# Designing a minibinder for a Streptomyces DUF5133 protein

The target is a DUF5133 domain-containing protein from an unclassified Streptomyces.

Target sequence: MLMPRPATLQLLIDRYDQLRALESAGAMTSEERRQLEDSAYTLCVSTGTRNIADALRVASCHCGTSTRQMTTAA

Starting binder: DDFEELFLKALENGSASKNNFIETLQGLLKELKMAKKLLKKSGGKDKRILERVQRIKRAGKFQKIMFKEARDDFSEDNKKEIREIFKEFDKLN

All structures and outcomes here are computational predictions, not measurements.

## 1. Arg52Tyr/Ala59Gln

Arg52Tyr/Ala59Gln scores far below the starting design, which remains the incumbent. The binder's Ala59, in helix 2, packs against target Tyr41 and Thr42, whereas Arg52 has no stable contact. The variant cannot be placed reliably on the target. Glutamine may not fit where alanine sits, although either change could be responsible.

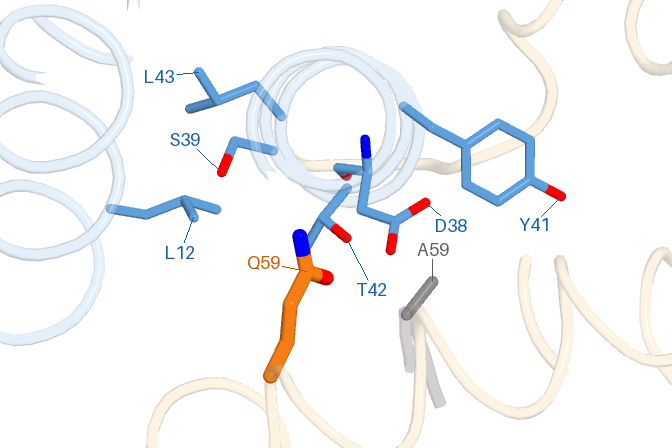
Ala59Gln overlaid on the incumbent's pose near target Tyr41 and Thr42, with the old side chain gray, the new one orange and target residues blue. These views use one predicted model apiece and draw its polar contacts as dashes; the text counts only contacts that most of the models share.

## 2. Leu8Gln/Ala59Trp

Leu8Gln/Ala59Trp is expected to be a much weaker binder. The binder's Leu8, in helix 1, rests on target Arg50 in the incumbent, but the variant has no dependable binding mode. Tryptophan's bulk at position 59 could hold the helices apart.

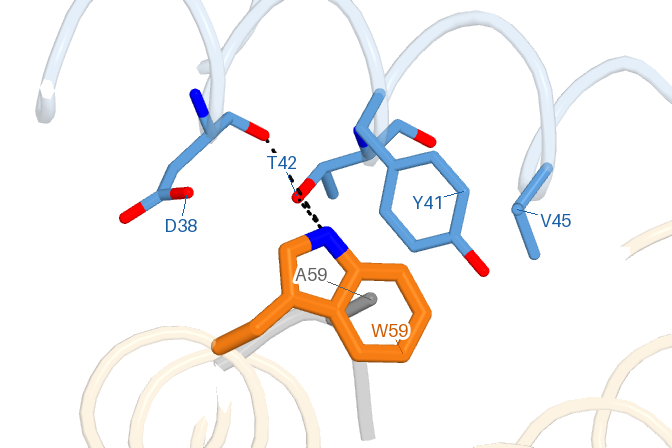
Ala59Trp beside target Asp38, Tyr41, Thr42 and Val45.

## 3. Leu8Ile/Ala59Ser

Leu8Ile/Ala59Ser also scores far below the incumbent, and its placement is uncertain. Serine is small, so bulk alone cannot explain all three results. Binder position 59 may need to be both small and nonpolar, though each replacement comes with a second change.

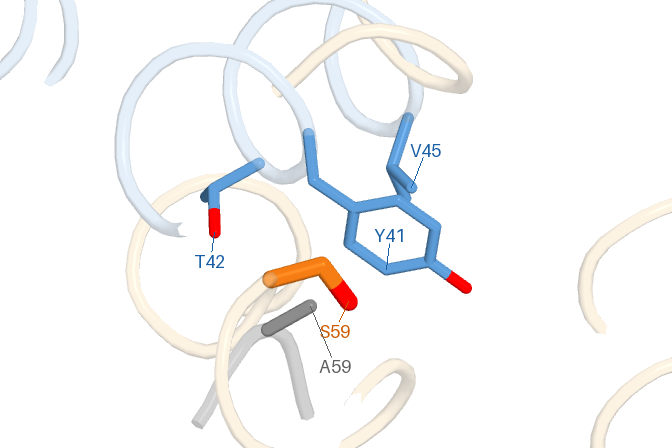
Ala59Ser overlaid on the incumbent's pose near target Tyr41, Thr42 and Val45.

## 4. Phe21Tyr/Ala70Asp

Phe21Tyr/Ala70Asp is expected to be a weaker binder. In the incumbent, Phe21 of helix 1 grazes target Leu2, and Ala70 of helix 2 has no consistent partner. No convincing complex emerges, and such sparse contacts do not explain the loss.

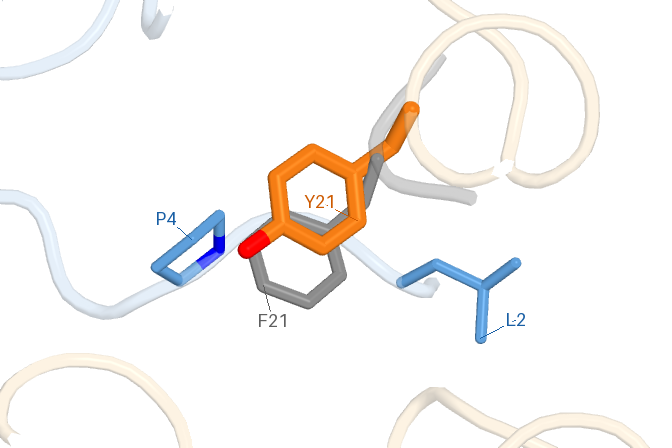
Phe21Tyr overlaid on the incumbent's pose near target Leu2 and Pro4.

## 5. Ile56Val/Arg58His

Ile56Val/Arg58His scores well below the incumbent, with no reliable docking. In helix 2, the binder's Ile56 packs on target Tyr41, while Arg58 lies against target Asp38 and forms a salt bridge with it. Both replacements are shorter and may cover this surface less well.

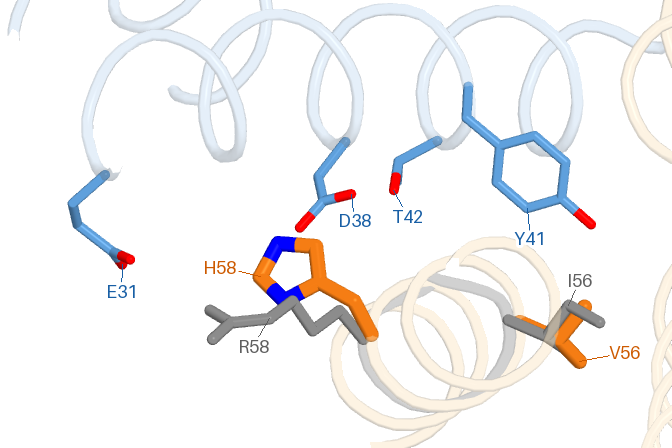
Ile56Val and Arg58His overlaid on the incumbent's pose near target Asp38, Tyr41 and Thr42.

## 6. Glu69Pro/Asp73Glu

Glu69Pro/Asp73Glu scores below the incumbent, and its binding mode is unresolved. The binder's Glu69 packs on target Arg5 and hydrogen-bonds to its backbone and to target Thr8; Asp73 makes no lasting contact. Proline lacks a polar side chain for these bonds and may also distort helix 2.

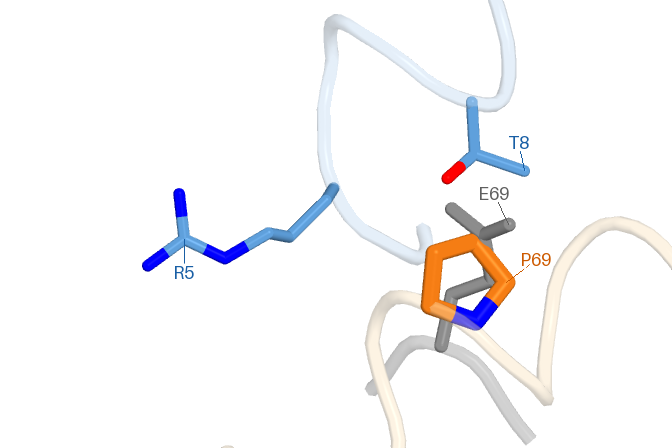
Glu69Pro beside target Arg5 and Thr8.

## 7. Lys18Gln/Met66Thr

Lys18Gln/Met66Thr is expected to be a much stronger binder and becomes the incumbent, so both changes carry forward. Binder position 18 has no stable contact before or after. In helix 2, Met66 packs on target Pro4 and Ser46, whereas Thr66 meets target Leu2, Met3 and Pro4. The pose shifts, and the binder's Glu69 also reaches Pro4.

The compact threonine plausibly lets the target's N-terminal loop settle against the binder, although its effect is not separated from that of Lys18Gln.

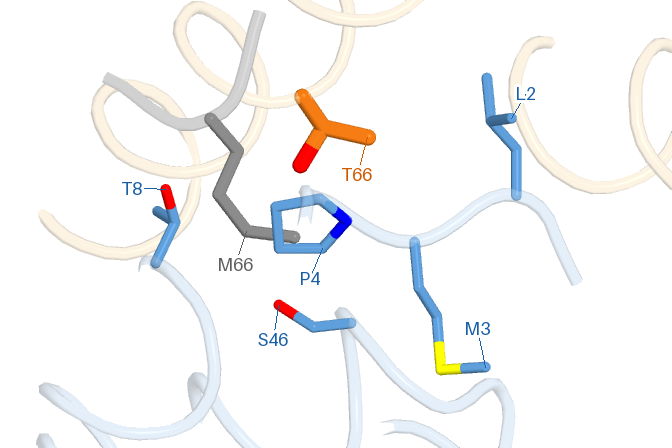
Met66Thr beside target Leu2, Met3, Pro4 and Ser46.

## 8. Ala59Gln/Phe62Leu

Ala59Gln/Phe62Leu scores far below the new incumbent and yields no trustworthy pose. The binder's Phe62 spans target Pro4, Thr8, Leu12, Thr42 and Ser46, a pocket that leucine would probably underfill. Gln59 has already appeared in a poor variant, however, and could account for the loss itself.

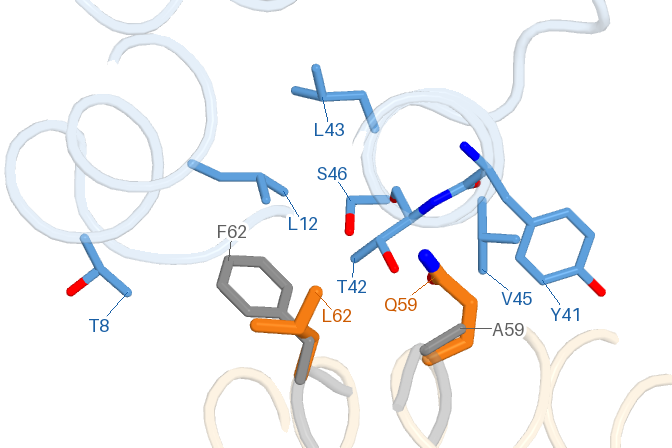
Ala59Gln and Phe62Leu overlaid on the incumbent's pose near target Thr8, Leu12, Tyr41 and Thr42.

## 9. Thr24Ile/Gln63Met

Thr24Ile/Gln63Met is expected to be a weaker binder. Binder position 24 keeps its contact with target Met1. Gln63 packs on target Val45 and hydrogen-bonds to target Ser46; methionine keeps Val45 and adds Met1 but loses the bond. As the pose shifts, the binder's Ala59 trades target Thr42 for Val45. The missing bond may have helped align helix 2.

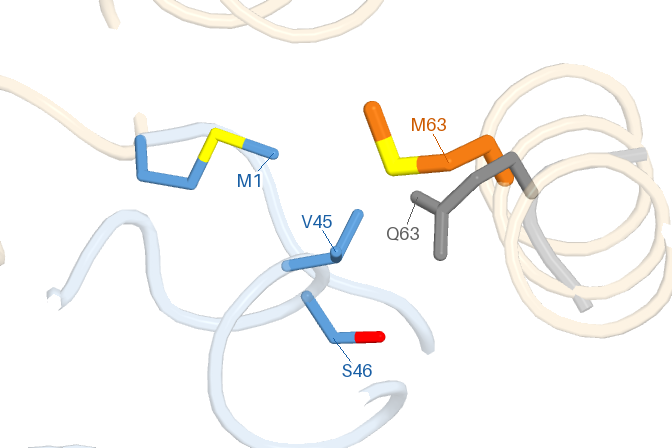
Gln63Met beside target Met1, Val45 and Ser46.

## 10. Phe21Met/Glu31Lys

Phe21Met/Glu31Lys scores far below the incumbent. There, Phe21 packs on target Leu2 and the binder's Glu31 hydrogen-bonds to target Tyr41; the replacements only brush these partners. The binder moves, its Ala70 and Phe74 lose Leu2, and its Ala59 loses target Thr42. The phenyl ring may help organize the packing around Leu2.

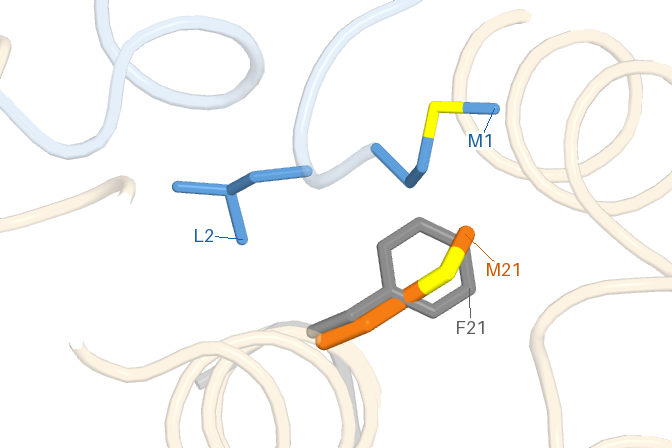
Phe21Met beside target Met1 and Leu2.

## 11. Phe21His/Arg58Lys

Phe21His/Arg58Lys is expected to be a far weaker binder and has no well-defined pose. Histidine puts a polar ring where the binder's Phe21 meets target Leu2, probably a poor match. Lysine keeps the charge of Arg58, which pairs with target Asp38 but also lies near the positive target Arg34, and lacks arginine's flat end group.

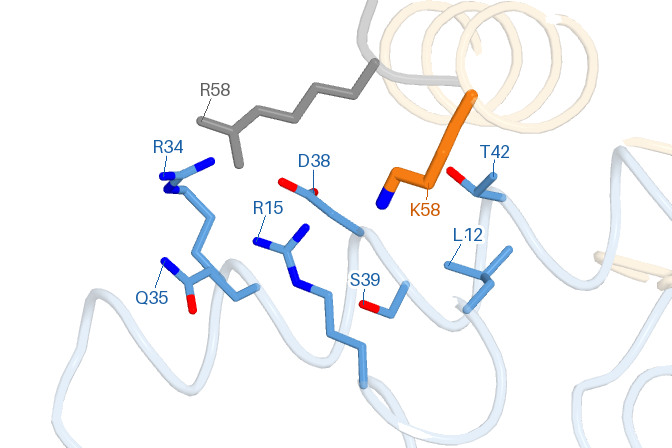
Arg58Lys overlaid on the incumbent's pose near target Leu12, Arg34, Asp38 and Thr42.

## 12. Ile56Glu/Gln63Val

With Ile56Glu/Gln63Val, the design scores far below the incumbent and cannot be docked with confidence. Glutamate brings a charge to the binder's nonpolar contact with target Tyr41, and valine cannot hydrogen-bond to target Ser46. Either could be costly.

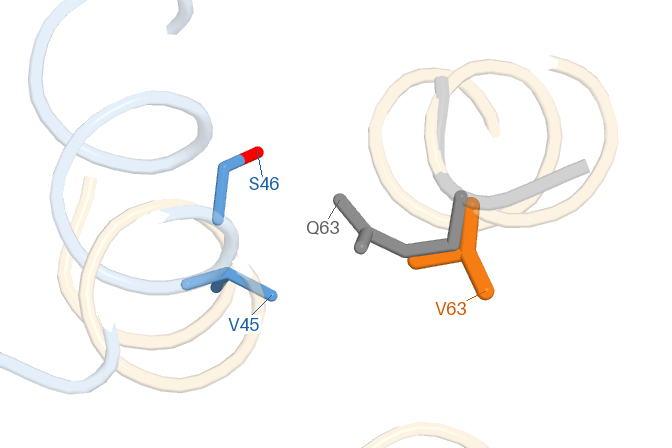
Gln63Val overlaid on the incumbent's pose near target Val45 and Ser46.

## 13. Ser17Lys/Leu28Pro

Ser17Lys/Leu28Pro scores below the incumbent. The binder's Leu28 covers target Tyr41 and Val45, but proline reaches only Val45 and may bend helix 1. The binder's Phe62 also loses target Ser46. Ser17 merely skims target Met1 and Leu2, and lysine skims Met1, so position 28 is the likelier cause.

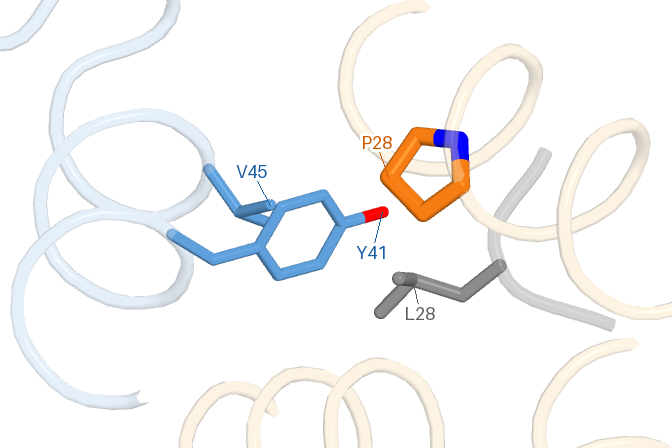
Leu28Pro beside target Tyr41 and Val45.

## 14. Arg58Phe/Phe89Met

Arg58Phe/Phe89Met is expected to be a stronger binder and takes over as the incumbent with both changes. Binder position 89, in helix 3, has no steady contact in either form. Phe58 gives up the salt bridge to target Asp38, avoids the like charge of target Arg34, and packs on target Leu12, Asp38 and Thr42. The binder's Phe62 loses target Ser46.

The salt bridge thus appears dispensable. A broad nonpolar ring may suit this patch better than arginine, histidine or lysine, though Phe89Met could contribute indirectly.

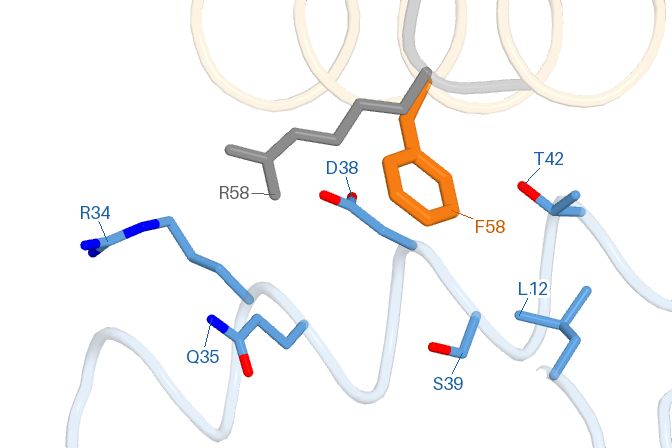
Arg58Phe beside target Leu12, Arg34, Asp38 and Thr42.

## 15. Asp1Gly/Ala70Asn

Asp1Gly/Ala70Asn scores about level with the incumbent and is not kept. Binder position 1 stays out of the interface. Like Ala70, asparagine packs on target Leu2, and it adds a hydrogen bond to the backbone of target Met3. In the shifted pose, the binder's Glu31 gains a bond to target Tyr41, but Glu69 loses target Pro4. These effects may cancel.

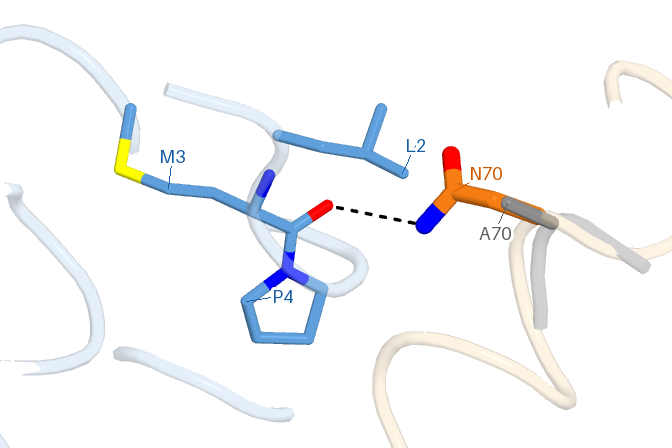
Ala70Asn beside target Leu2, Met3 and Pro4.

## 16. Val53Ile/Gln63Phe

Val53Ile/Gln63Phe is expected to be a weaker binder. Binder position 53 has no regular partner either way. Phe63 retains target Val45 but loses the hydrogen bond to target Ser46. A new backbone bond from binder Ser17 to target Leu2, and packing of binder Asn20 on target Met1, apparently do not compensate. Methionine, valine and phenylalanine all lack glutamine's amide, suggesting that it matters here.

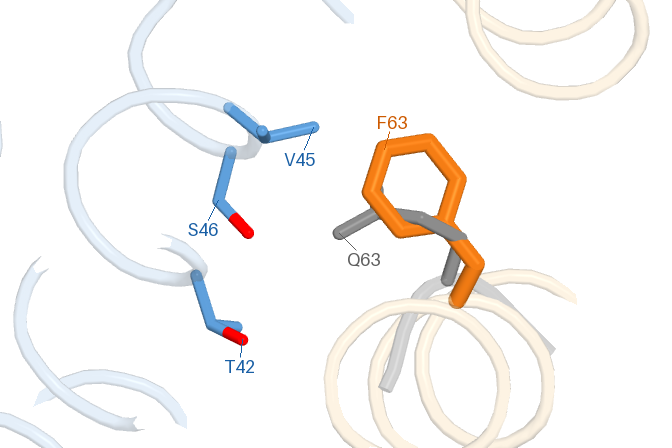
Gln63Phe beside target Thr42, Val45 and Ser46.

## 17. Thr24Val/Thr66Ile

Thr24Val/Thr66Ile scores far below the incumbent. Binder position 24 leaves target Met1 and only grazes target Val45, while Ile66 keeps target Leu2 and Pro4 but loses Met3. The binder's Phe7 and Phe62 pick up target Val45 and Ser46 respectively, but its Arg55 and Glu69 stop packing on target Glu37 and Pro4. Like methionine, isoleucine may be too bulky or nonpolar at position 66, although Thr24Val could share the blame.

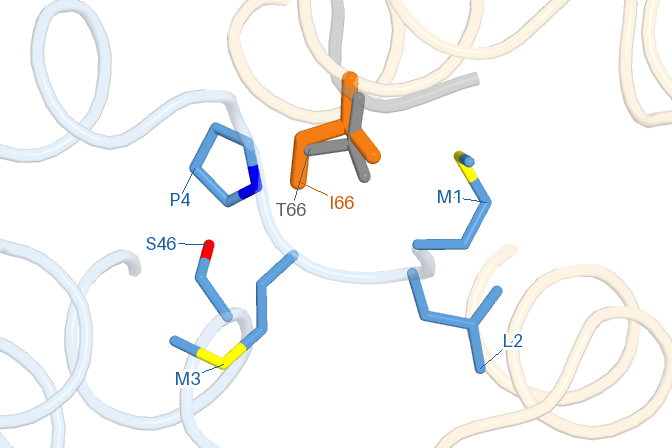
Thr66Ile beside target Leu2, Met3 and Pro4.

## What the target wants from a binder

The best design is variant 14, carrying Lys18Gln/Arg58Phe/Met66Thr/Phe89Met. It scores far above the start, and its interface is predicted with confidence.

Final binder: DDFEELFLKALENGSASQNNFIETLQGLLKELKMAKKLLKKSGGKDKRILERVQRIKFAGKFQKITFKEARDDFSEDNKKEIREIFKEMDKLN

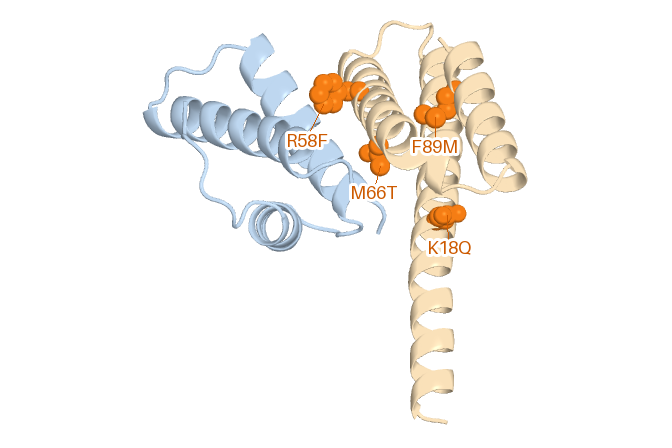
The final complex, with the target pale blue, the binder pale orange and side chains that differ from the start as orange spheres.

Binder helix 2 carries most of the interface. The predictions favor phenylalanines at 58 and 62 over target Leu12 and Thr42, alanine at 59 against target Tyr41 and Thr42, and the aliphatic Ile56 and Leu28 on target Tyr41. At the target's N-terminal loop, they favor the binder's compact Thr66 and Thr24, with Phe21, Ala70 and Phe74 gathered around target Leu2.

The favored design also keeps specific polar pairings: binder Gln63 with target Ser46, binder Glu69 with target Arg5 and Thr8, and binder Arg55 with target Glu37 and Asp38.

The predictions argue against larger or polar residues at binder position 59, nonpolar ones at 63, bulk at 66, replacing Phe21 or Ile56, and proline in the contacting helices. Because every variant pairs two changes, each preference remains an inference.